Antibody substitutions against a DUF305 domain-containing protein

The target was a DUF305 domain-containing protein from Hyphomicrobiales.

Target sequence: MKKIIAALCISCASIGYSAAQNVNQNIVDKAQGAASAVSQTLSASSTALDKVNESMMKNMSVKMSGNADVDFIKMMLAHHKGAVDMAEVELQYGKDPEARKLAETIISAQQKEITEMQDWLKKHDSQ

Starting antibody Fv, numbered sequentially along each chain: VH: EVQLVESGGGLVQPGGSLRLSCAASGFTFGDHAIHWVRQAPGKGLEWVAYINTNSGLQYYADSVKGRFTISADTSKNTAYLQMNSLRAEDTAVYYCARALDRVHPLVMDYWGQGTLVTVSS VL: DIQMTQSPSSLSASVGDRVTITCRASQSIDDYLAWYQQKPGKAPKLLIYSANTLQSGVPSRFSGSRSGTDFTLTISSLQPEDFATYYCQQHFRSPATFGQGTKVEIK

Computed backbone of the complex, before any changes:
């Protein structure tokens, strides 16, 4: 009895598995499509994040000096400023307490490192 | 010492334009956002605009959106407010103020003394 | 937009009095509230931010507190230099919004 049901369930599970995968993929596709549409509908925050990303990438395009320490600090400084700018967009538009708290934590930690990197540059890039 | 000095206020007719300047000194300009806040005669404070001086991101009050443009020139440590299509209700003292820090972008710790804009026929 | 409602619109008090000004937000703003002082013909001055954090250089007679969406500025012993208008401002989200102000007159 259970072995015959198990064999039918294996065949049903195989058919059900394929159908369940298709249904799950359709649900995932619809969720991703809905998230994309919502992102485009909320274009003010997405536009702000895109602009921050563009600014950060531009600022990270430093002219390489050949000194690994200087090049690293200059690039990482631009990266951190961009990350702080991105977190600020969350503080302008975000409503979720956990995401906002994370943004504040990111700002605090990376602003500390920004100060350290700026101080390092003052000592080692004084031309 | 931290200083913010507004300039460019004056008398202008409705529909006219004016550009305000906010010259900053005594701090790293790119580390602090800049706000414009206005106060109509005998009235309270109204937030107008905000700029992130590193990324150039701008935010505006609905009352000025499409008419005013905030900008910043980091090489001159100066923020600007371009005001177009001015109306009588834009008559106010305009203050610039800096954000306290990056964790508190909407807290304004230092303010200039303001510049008067009068919109009148 | 988040509306900030201050009360009272004005009050008169004597030097040495304890003065309380209230501000209510139209929705939750957590602790994201600042208080400013403005004297006639002068720019506003930051007193308190994050509901109860005193700005550097502000006298300790100023304090802030929160209960839900209700915020209070207290001056424990009013001084002659405290004659001013006081504004609350939410700093939770853009657009930043101010209360209409409370004028404190020394009597």
């Amino acid at each position: 009895m259970k072995k015959i049901i198990a064999a039918l369930c294996i065949s049903c599970a195989s058919i059900g598995y394929s159908a369940a995968q298709n249904v799950n993929q359709n649900i995932v596709d619809k969720a991703q499509g809905a998230a994309s549409a919502v992102s485009q509908t909320l274009s003010a925050s997405s536009t702000a994040l895109d602009k921050v990303n563009e600014s950060m990438m531009k600022n990270m395009s430093v002219k390489m000096s050949g000194n690994a320490d200087v090049d690293f600090i200059k690039m990482m400084l631009a990266h951190h400023k961009g990350a702080v700018d991105m977190a600020e967009v969350e503080l302008q538009y975000g409503k979720d307490p956990e995401a906002r708290k994370l943004a504040e934590t990111i700002i605090s930690a990376q602003q500390k490192e920004i100060t350290e990197m700026q101080d390092w540059l003052k000592k080692h890039d004084s031309q | 010492e931290v200083q913010l000095v507004e300039s460019g206020g004056g008398l202008v007719q409705p529909g006219g334009s004016l550009r305000l300047s906010c010259a900053a000194s005594g701090f790293t300009f790119g580390d602090h956002a800049i706000h414009w806040v206005r106060q109509a005669p005998g009235k309270g404070l109204e937030w107008v605009a905000y700029i992130n001086t590193n990324s150039g991101l701008q935010y505006y009050a609905d009352s000025v959106k499409g008419r005013f443009t905030i900008s910043a020139d980091t090489s001159k440590n100066t923020a600007y407010l371009q005001m177009n299509s001015l109306r009588a209700e834009d008559t106010a003292v305009y203050y610039c103020a800096r954000a306290l820090d990056r964790v508190h972008p909407l807290v304004m710790d230092y303010w200039g003394q303001g510049t008067l804009v009068t919109v009148s026929s | 937009d988040i509306q900030m409602t201050q009360s009272p619109s004005s009050l008169s008090a004597s030097v040495g009095d304890r003065v309380t000004i209230t501000c209510r937000a139209s929705q939750s703003i957590d602790d994201y509230l600042a208080w400013y002082q403005q004297k006639p013909g002068k720019a506003p001055k930051l007193l308190i931010y994050s509901a109860n954090t005193l700005q550097s250089g502000v006298p300790s007679r100023f304090s802030g507190s929160r209960s839900g969406t209700d915020f209070t500025l207290t001056i424990s012993s009013l001084q002659p230099e405290d004659f001013a208008t006081y504004y609350c401002q939410q700093h939770f989200r853009s657009p930043a919004t101010f209360g209409q102000g409370t004028k404190v007159e020394i009597k």

All structures and binding effects described here were predicted, and none were measured.

The first design made the substitution light R93I in CDR-L3, where the arginine lay against target K95, a like charge. It was predicted to improve binding and became the incumbent. The isoleucine rested on target Q92 and Y93, probably relieving repulsion while adding nonpolar contact.

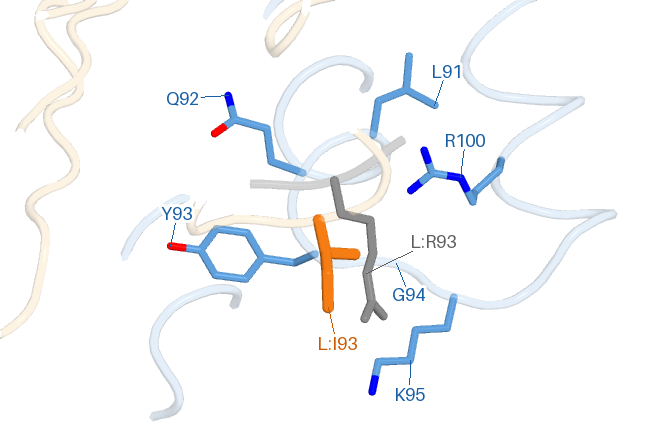
Light R93I near target Q92, Y93 and K95, with the old side chain gray, the new one orange and target residues blue. Only one of the repeated predictions is pictured each time, with dashes for its possible hydrogen bonds; only those that persist from model to model count as bonds in the text.

Heavy R102Y replaced a CDR-H3 arginine that touched target V84 and formed salt bridges with D85 and E88. Predicted affinity was lower, so the incumbent stayed. The tyrosine reached target V84, E88, I107 and Q111, but this wider contact apparently could not replace a positive charge beside an acidic patch.

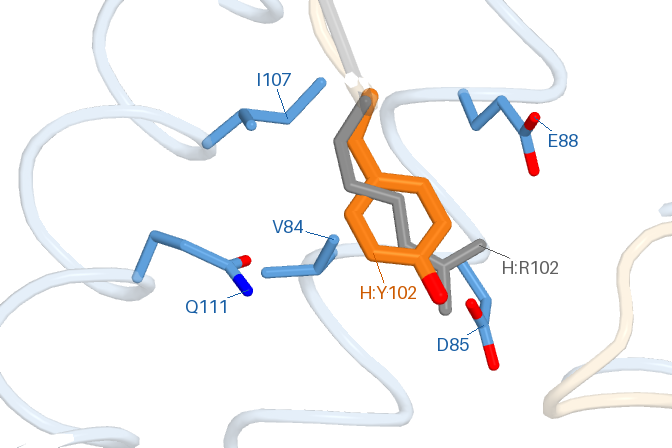
Heavy R102Y with target V84, D85, E88, I107 and Q111.

The next design combined heavy R102K, at that same arginine, with light S94T, whose serine hydrogen-bonded to target Q92. The calculation favored the pair, and both were carried forward. The lysine retained target V84 and the D85 salt bridge. The threonine kept a backbone hydrogen bond to target Q92 and traded the other bond for packing against Q92 and Y93. Preserved charge and a closer fit may both have helped, but neither substitution was tested alone.

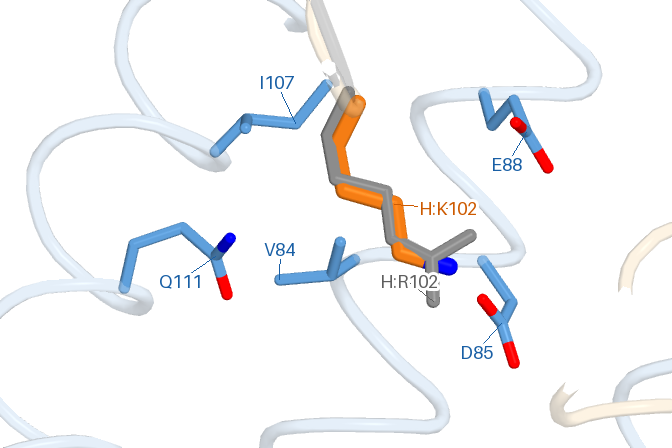
Heavy R102K with target V84, D85 and E88.

Heavy A33G removed a CDR-H1 methyl group that only grazed target E88. This design was more likely to bind, by the model, and became the incumbent. The glycine made no lasting contact, but heavy Y50 and N52 now settled against target E88, while Y50 lost Q92. The extra room may have let these neighbors fit around the glutamate.

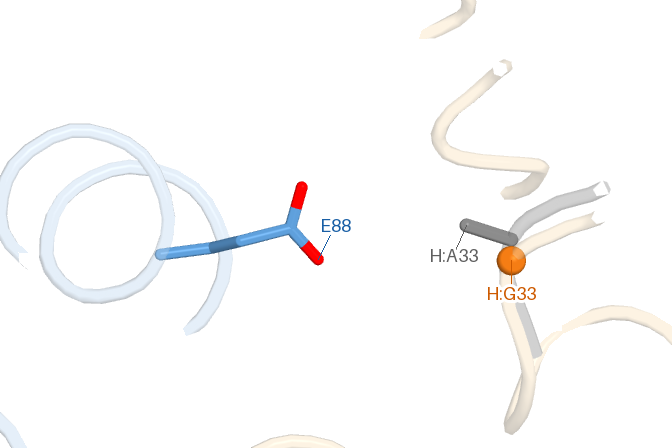
Heavy A33G beside target E88.

Light F92Y and I93W were tried together. The phenylalanine lay against target K95 and R100, with a backbone hydrogen bond to R100, and the isoleucine touched target Q92, Y93 and K95. The pair was predicted to impair binding and was dropped. The new rings hydrogen-bonded to the target backbone at K95 and G94, respectively, but position 93 lost target Q92, and light Q27 lost its hydrogen bond to target K95. Tryptophan may have been too bulky here.

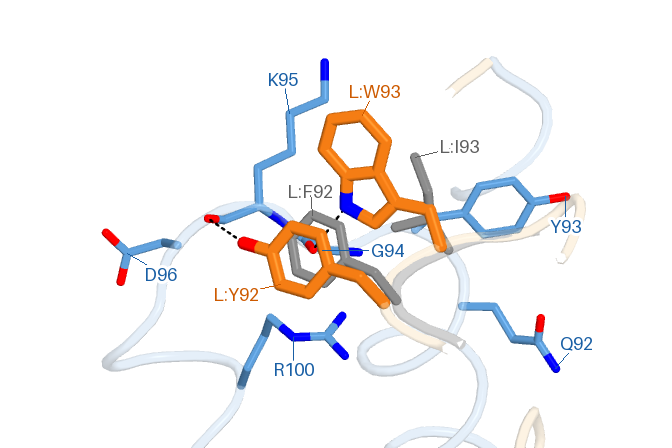
Light F92Y and I93W with target Q92, Y93, G94, K95 and R100.

Light F92Y was then made alone, at the ring touching target K95 and R100. Predicted affinity was about the same, and it was not kept. The new hydrogen bond to the backbone of target K95 was perhaps offset by loss of the light Q27 bond. This implicated the tryptophan, alone or in combination, in the previous setback.

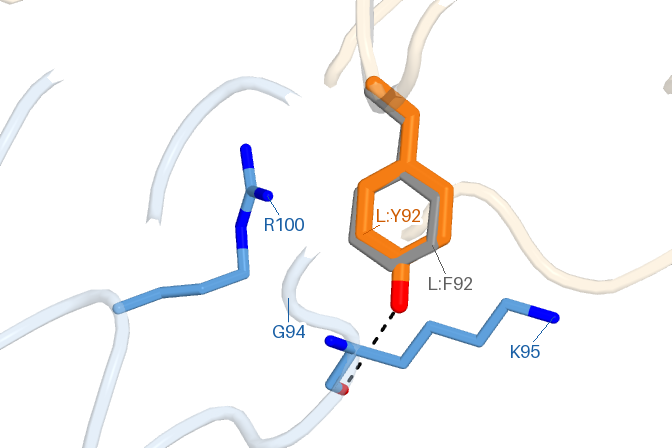
Light F92Y with target G94, K95 and R100.

Heavy S55R lengthened a CDR-H2 side chain that rested on target D85. The calculation disfavored it, and the serine stayed. The arginine formed a salt bridge with target D85, hydrogen-bonded to target S55 and touched K81, while light Q27 lost its bond. These contacts do not clearly explain the result, although the positive charge of target K81 may have counted against it.

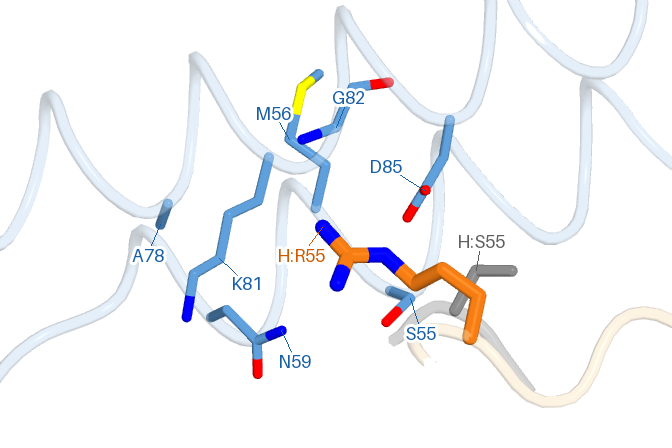
Heavy S55R with target S55, K81 and D85.

Heavy N52R replaced a CDR-H2 asparagine that hydrogen-bonded to target D85 and E88. Predicted affinity was far lower, and the design was discarded. The arginine formed a salt bridge with target E88 but gave up D85, and heavy Y50, N54 and S55 lost packing against these acids. A long side chain probably disrupted a compact polar network.

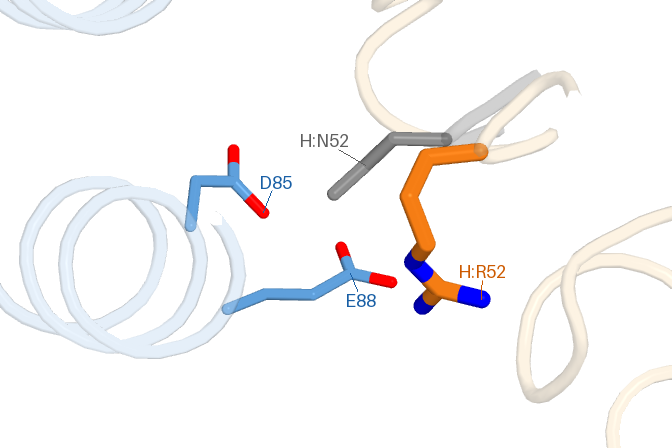
Heavy N52R with target D85 and E88.

Heavy Y50F removed a CDR-H2 hydroxyl bonded to target E88, and in the same design light F92V shortened the side chain lying on target K95 and R100. The pair was predicted to impair binding severely and was not retained. Heavy F50 scarcely reached target E88, and light V92 only brushed Q92 and R100. Either loss of contact could have been responsible.

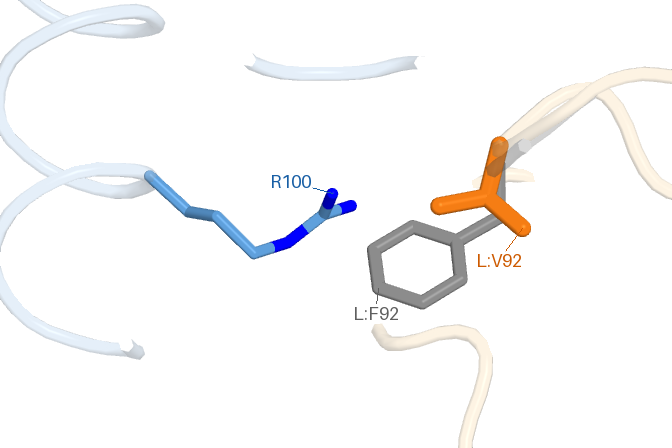
Light F92V near target R100, with the old binder superimposed on the new pose.

Heavy K102R was paired with light T94M. In the incumbent, the lysine touched target V84 without a steady salt bridge, and the threonine lay against target Q92 and Y93. This design was less likely to bind, by the model, and was set aside. The arginine regained salt bridges with target D85 and E88, but heavy N52 lost its hydrogen bond to E88, and the methionine lost target Y93. Competition for the glutamate or a poorer fit at light 94 could explain the decline.

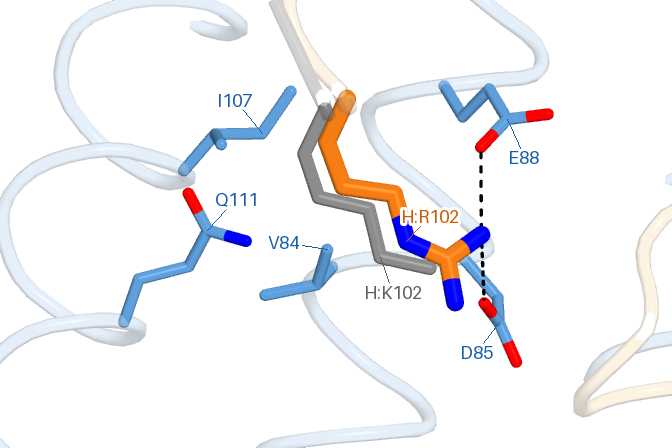
Heavy K102R with target V84, D85, E88, I107 and Q111.

Light I93V trimmed the side chain touching target Q92, Y93 and K95. Predicted binding was essentially unchanged, so the isoleucine stayed. Valine kept the same partners, suggesting that the extra carbon contributed little.

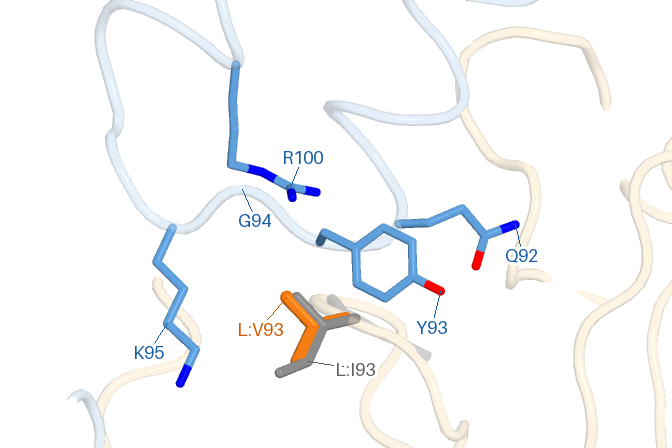
Light I93V with target Q92, Y93 and K95.

Heavy N54F and Y59F were combined in CDR-H2. The asparagine touched target K81 and hydrogen-bonded to D85, while the tyrosine lay on target Q92 and Y93. The calculation strongly disfavored the pair, and neither was kept. Heavy F59 preserved its contacts, whereas F54 retained only target K81. Losing the asparagine was the likelier cause, even though heavy S55 gained a bond to target D85, but the substitutions were not separated.

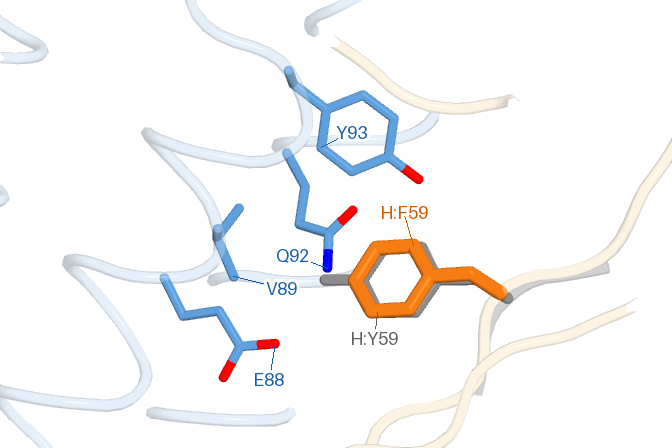
Heavy Y59F with target E88, V89, Q92 and Y93.

Heavy P105L, at a CDR-H3 proline resting on target E88 and L91, came with light I93L, at the isoleucine touching target Q92, Y93 and K95. Predicted affinity was much lower, and the incumbent stood. Heavy L105 reached target Q92, but heavy L106 and light L93 both lost it. Removing the proline may have altered the loop, or leucine's branching may have fitted light 93 poorly.

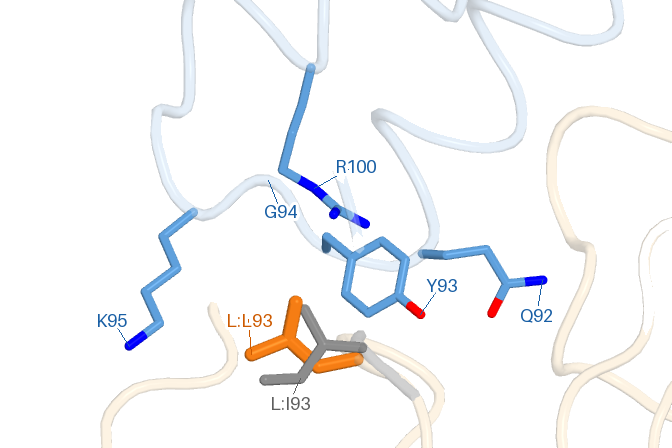
Light I93L with target Q92, Y93 and K95.

Light F92Y returned alongside light I93H, changing the residues that together covered target Q92, Y93, K95 and R100. The calculation showed no clear preference, and the pair was not adopted. The histidine hydrogen-bonded to the target backbone at Y93 and G94, and the tyrosine at K95. These gains may have balanced lost packing on target Q92 and the lost light Q27 bond.

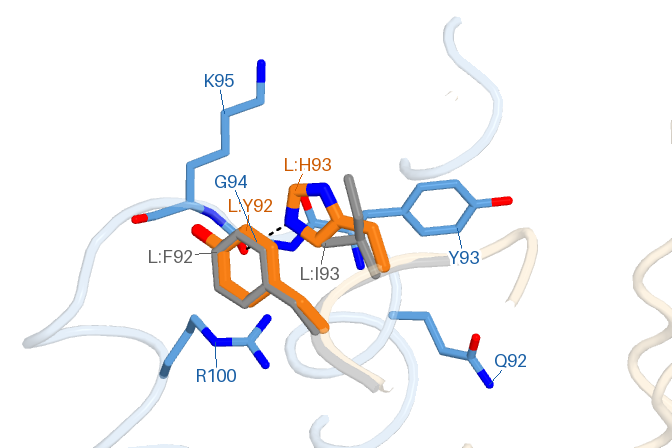
Light F92Y and I93H with target Y93, G94, K95 and R100.

Light Y32F altered a CDR-L1 tyrosine that lay against target R100 and hydrogen-bonded to R100 and E104. Predicted affinity was similar, and the tyrosine stayed. Phenylalanine kept only the packing, suggesting that the hydrogen bonds added little net benefit.

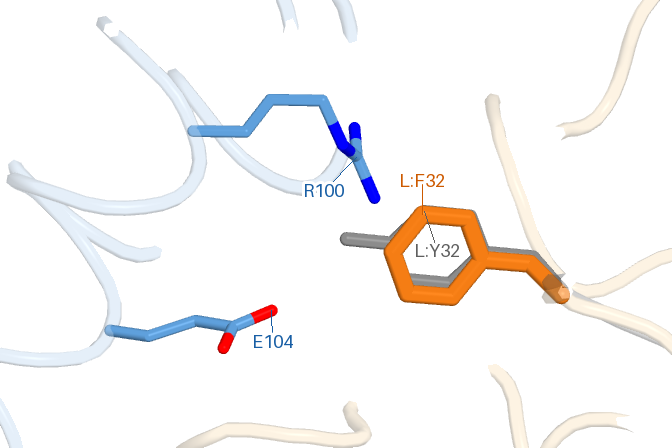
Light Y32F with target R100 and E104.

Heavy V107L changed a CDR-H3 residue with no persistent target contact. The design was about as likely to bind, by the model, and was not carried forward. The leucine also stayed clear of the target, which probably explains the indifference.

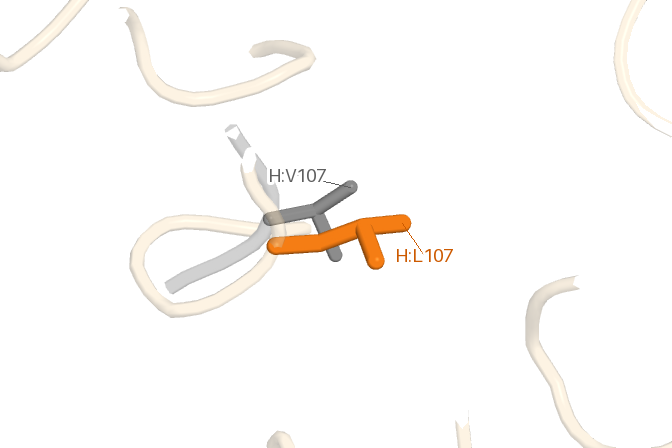
Heavy V107L, with no target residue close enough to be drawn.

Light Y32H replaced the tyrosine that contacted target R100 and E104. Predicted binding hardly changed, and the incumbent remained. Histidine kept just a hydrogen bond to target R100. Taken with the phenylalanine result, this suggested that either packing or a polar contact was sufficient.

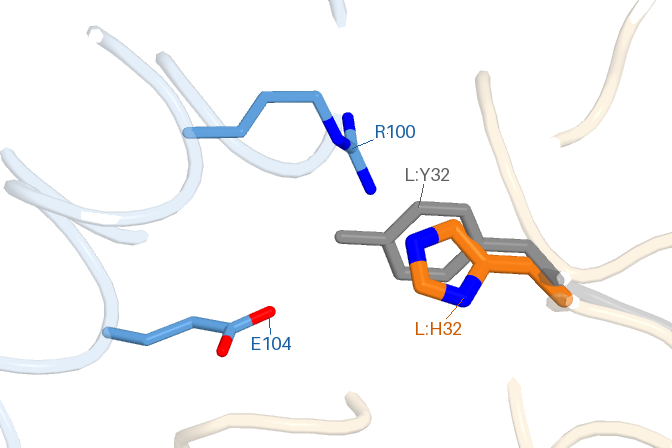
Light Y32H with target R100 and E104.

The best design overall carried heavy A33G and R102K with light R93I and S94T. Its modelled interface was confident, and it was predicted to bind far better than the starting antibody.

Its sequence was: VH: EVQLVESGGGLVQPGGSLRLSCAASGFTFGDHGIHWVRQAPGKGLEWVAYINTNSGLQYYADSVKGRFTISADTSKNTAYLQMNSLRAEDTAVYYCARALDKVHPLVMDYWGQGTLVTVSS VL: DIQMTQSPSSLSASVGDRVTITCRASQSIDDYLAWYQQKPGKAPKLLIYSANTLQSGVPSRFSGSRSGTDFTLTISSLQPEDFATYYCQQHFITPATFGQGTKVEIK

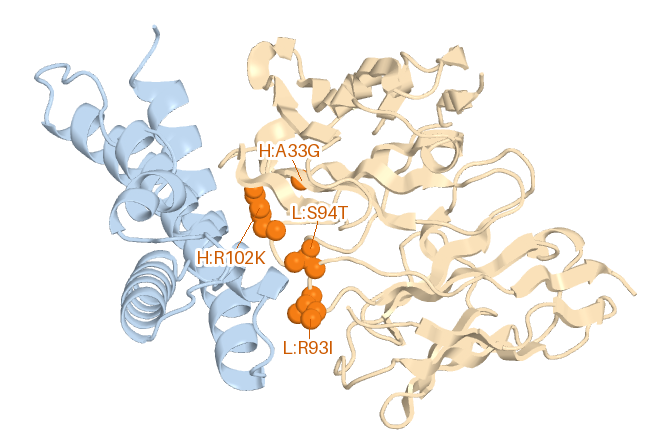
The whole complex, with the target pale blue, the binder pale orange and side chains that differ from the start as orange spheres.

The predictions favored a compact polar network around the target's helical D85 and E88, supplied by heavy Y50, N52 and N54, with glycine at heavy 33 and lysine at heavy 102. Around target L91, Q92, Y93 and K95, they favored heavy P105 and an aromatic ring at heavy 59, supported by threonine at light 94 and a modest, uncharged side chain at light 93, such as isoleucine or valine. Target K95 and R100 suited phenylalanine or tyrosine at light 92, while light 32 and heavy 107 tolerated the changes tried. Several of these preferences rested only on paired substitutions. The calculations argued against positive charge at light 93, tryptophan there beside Y92, tyrosine at heavy 102, and arginine at heavy 52 or 55, even where it added a salt bridge.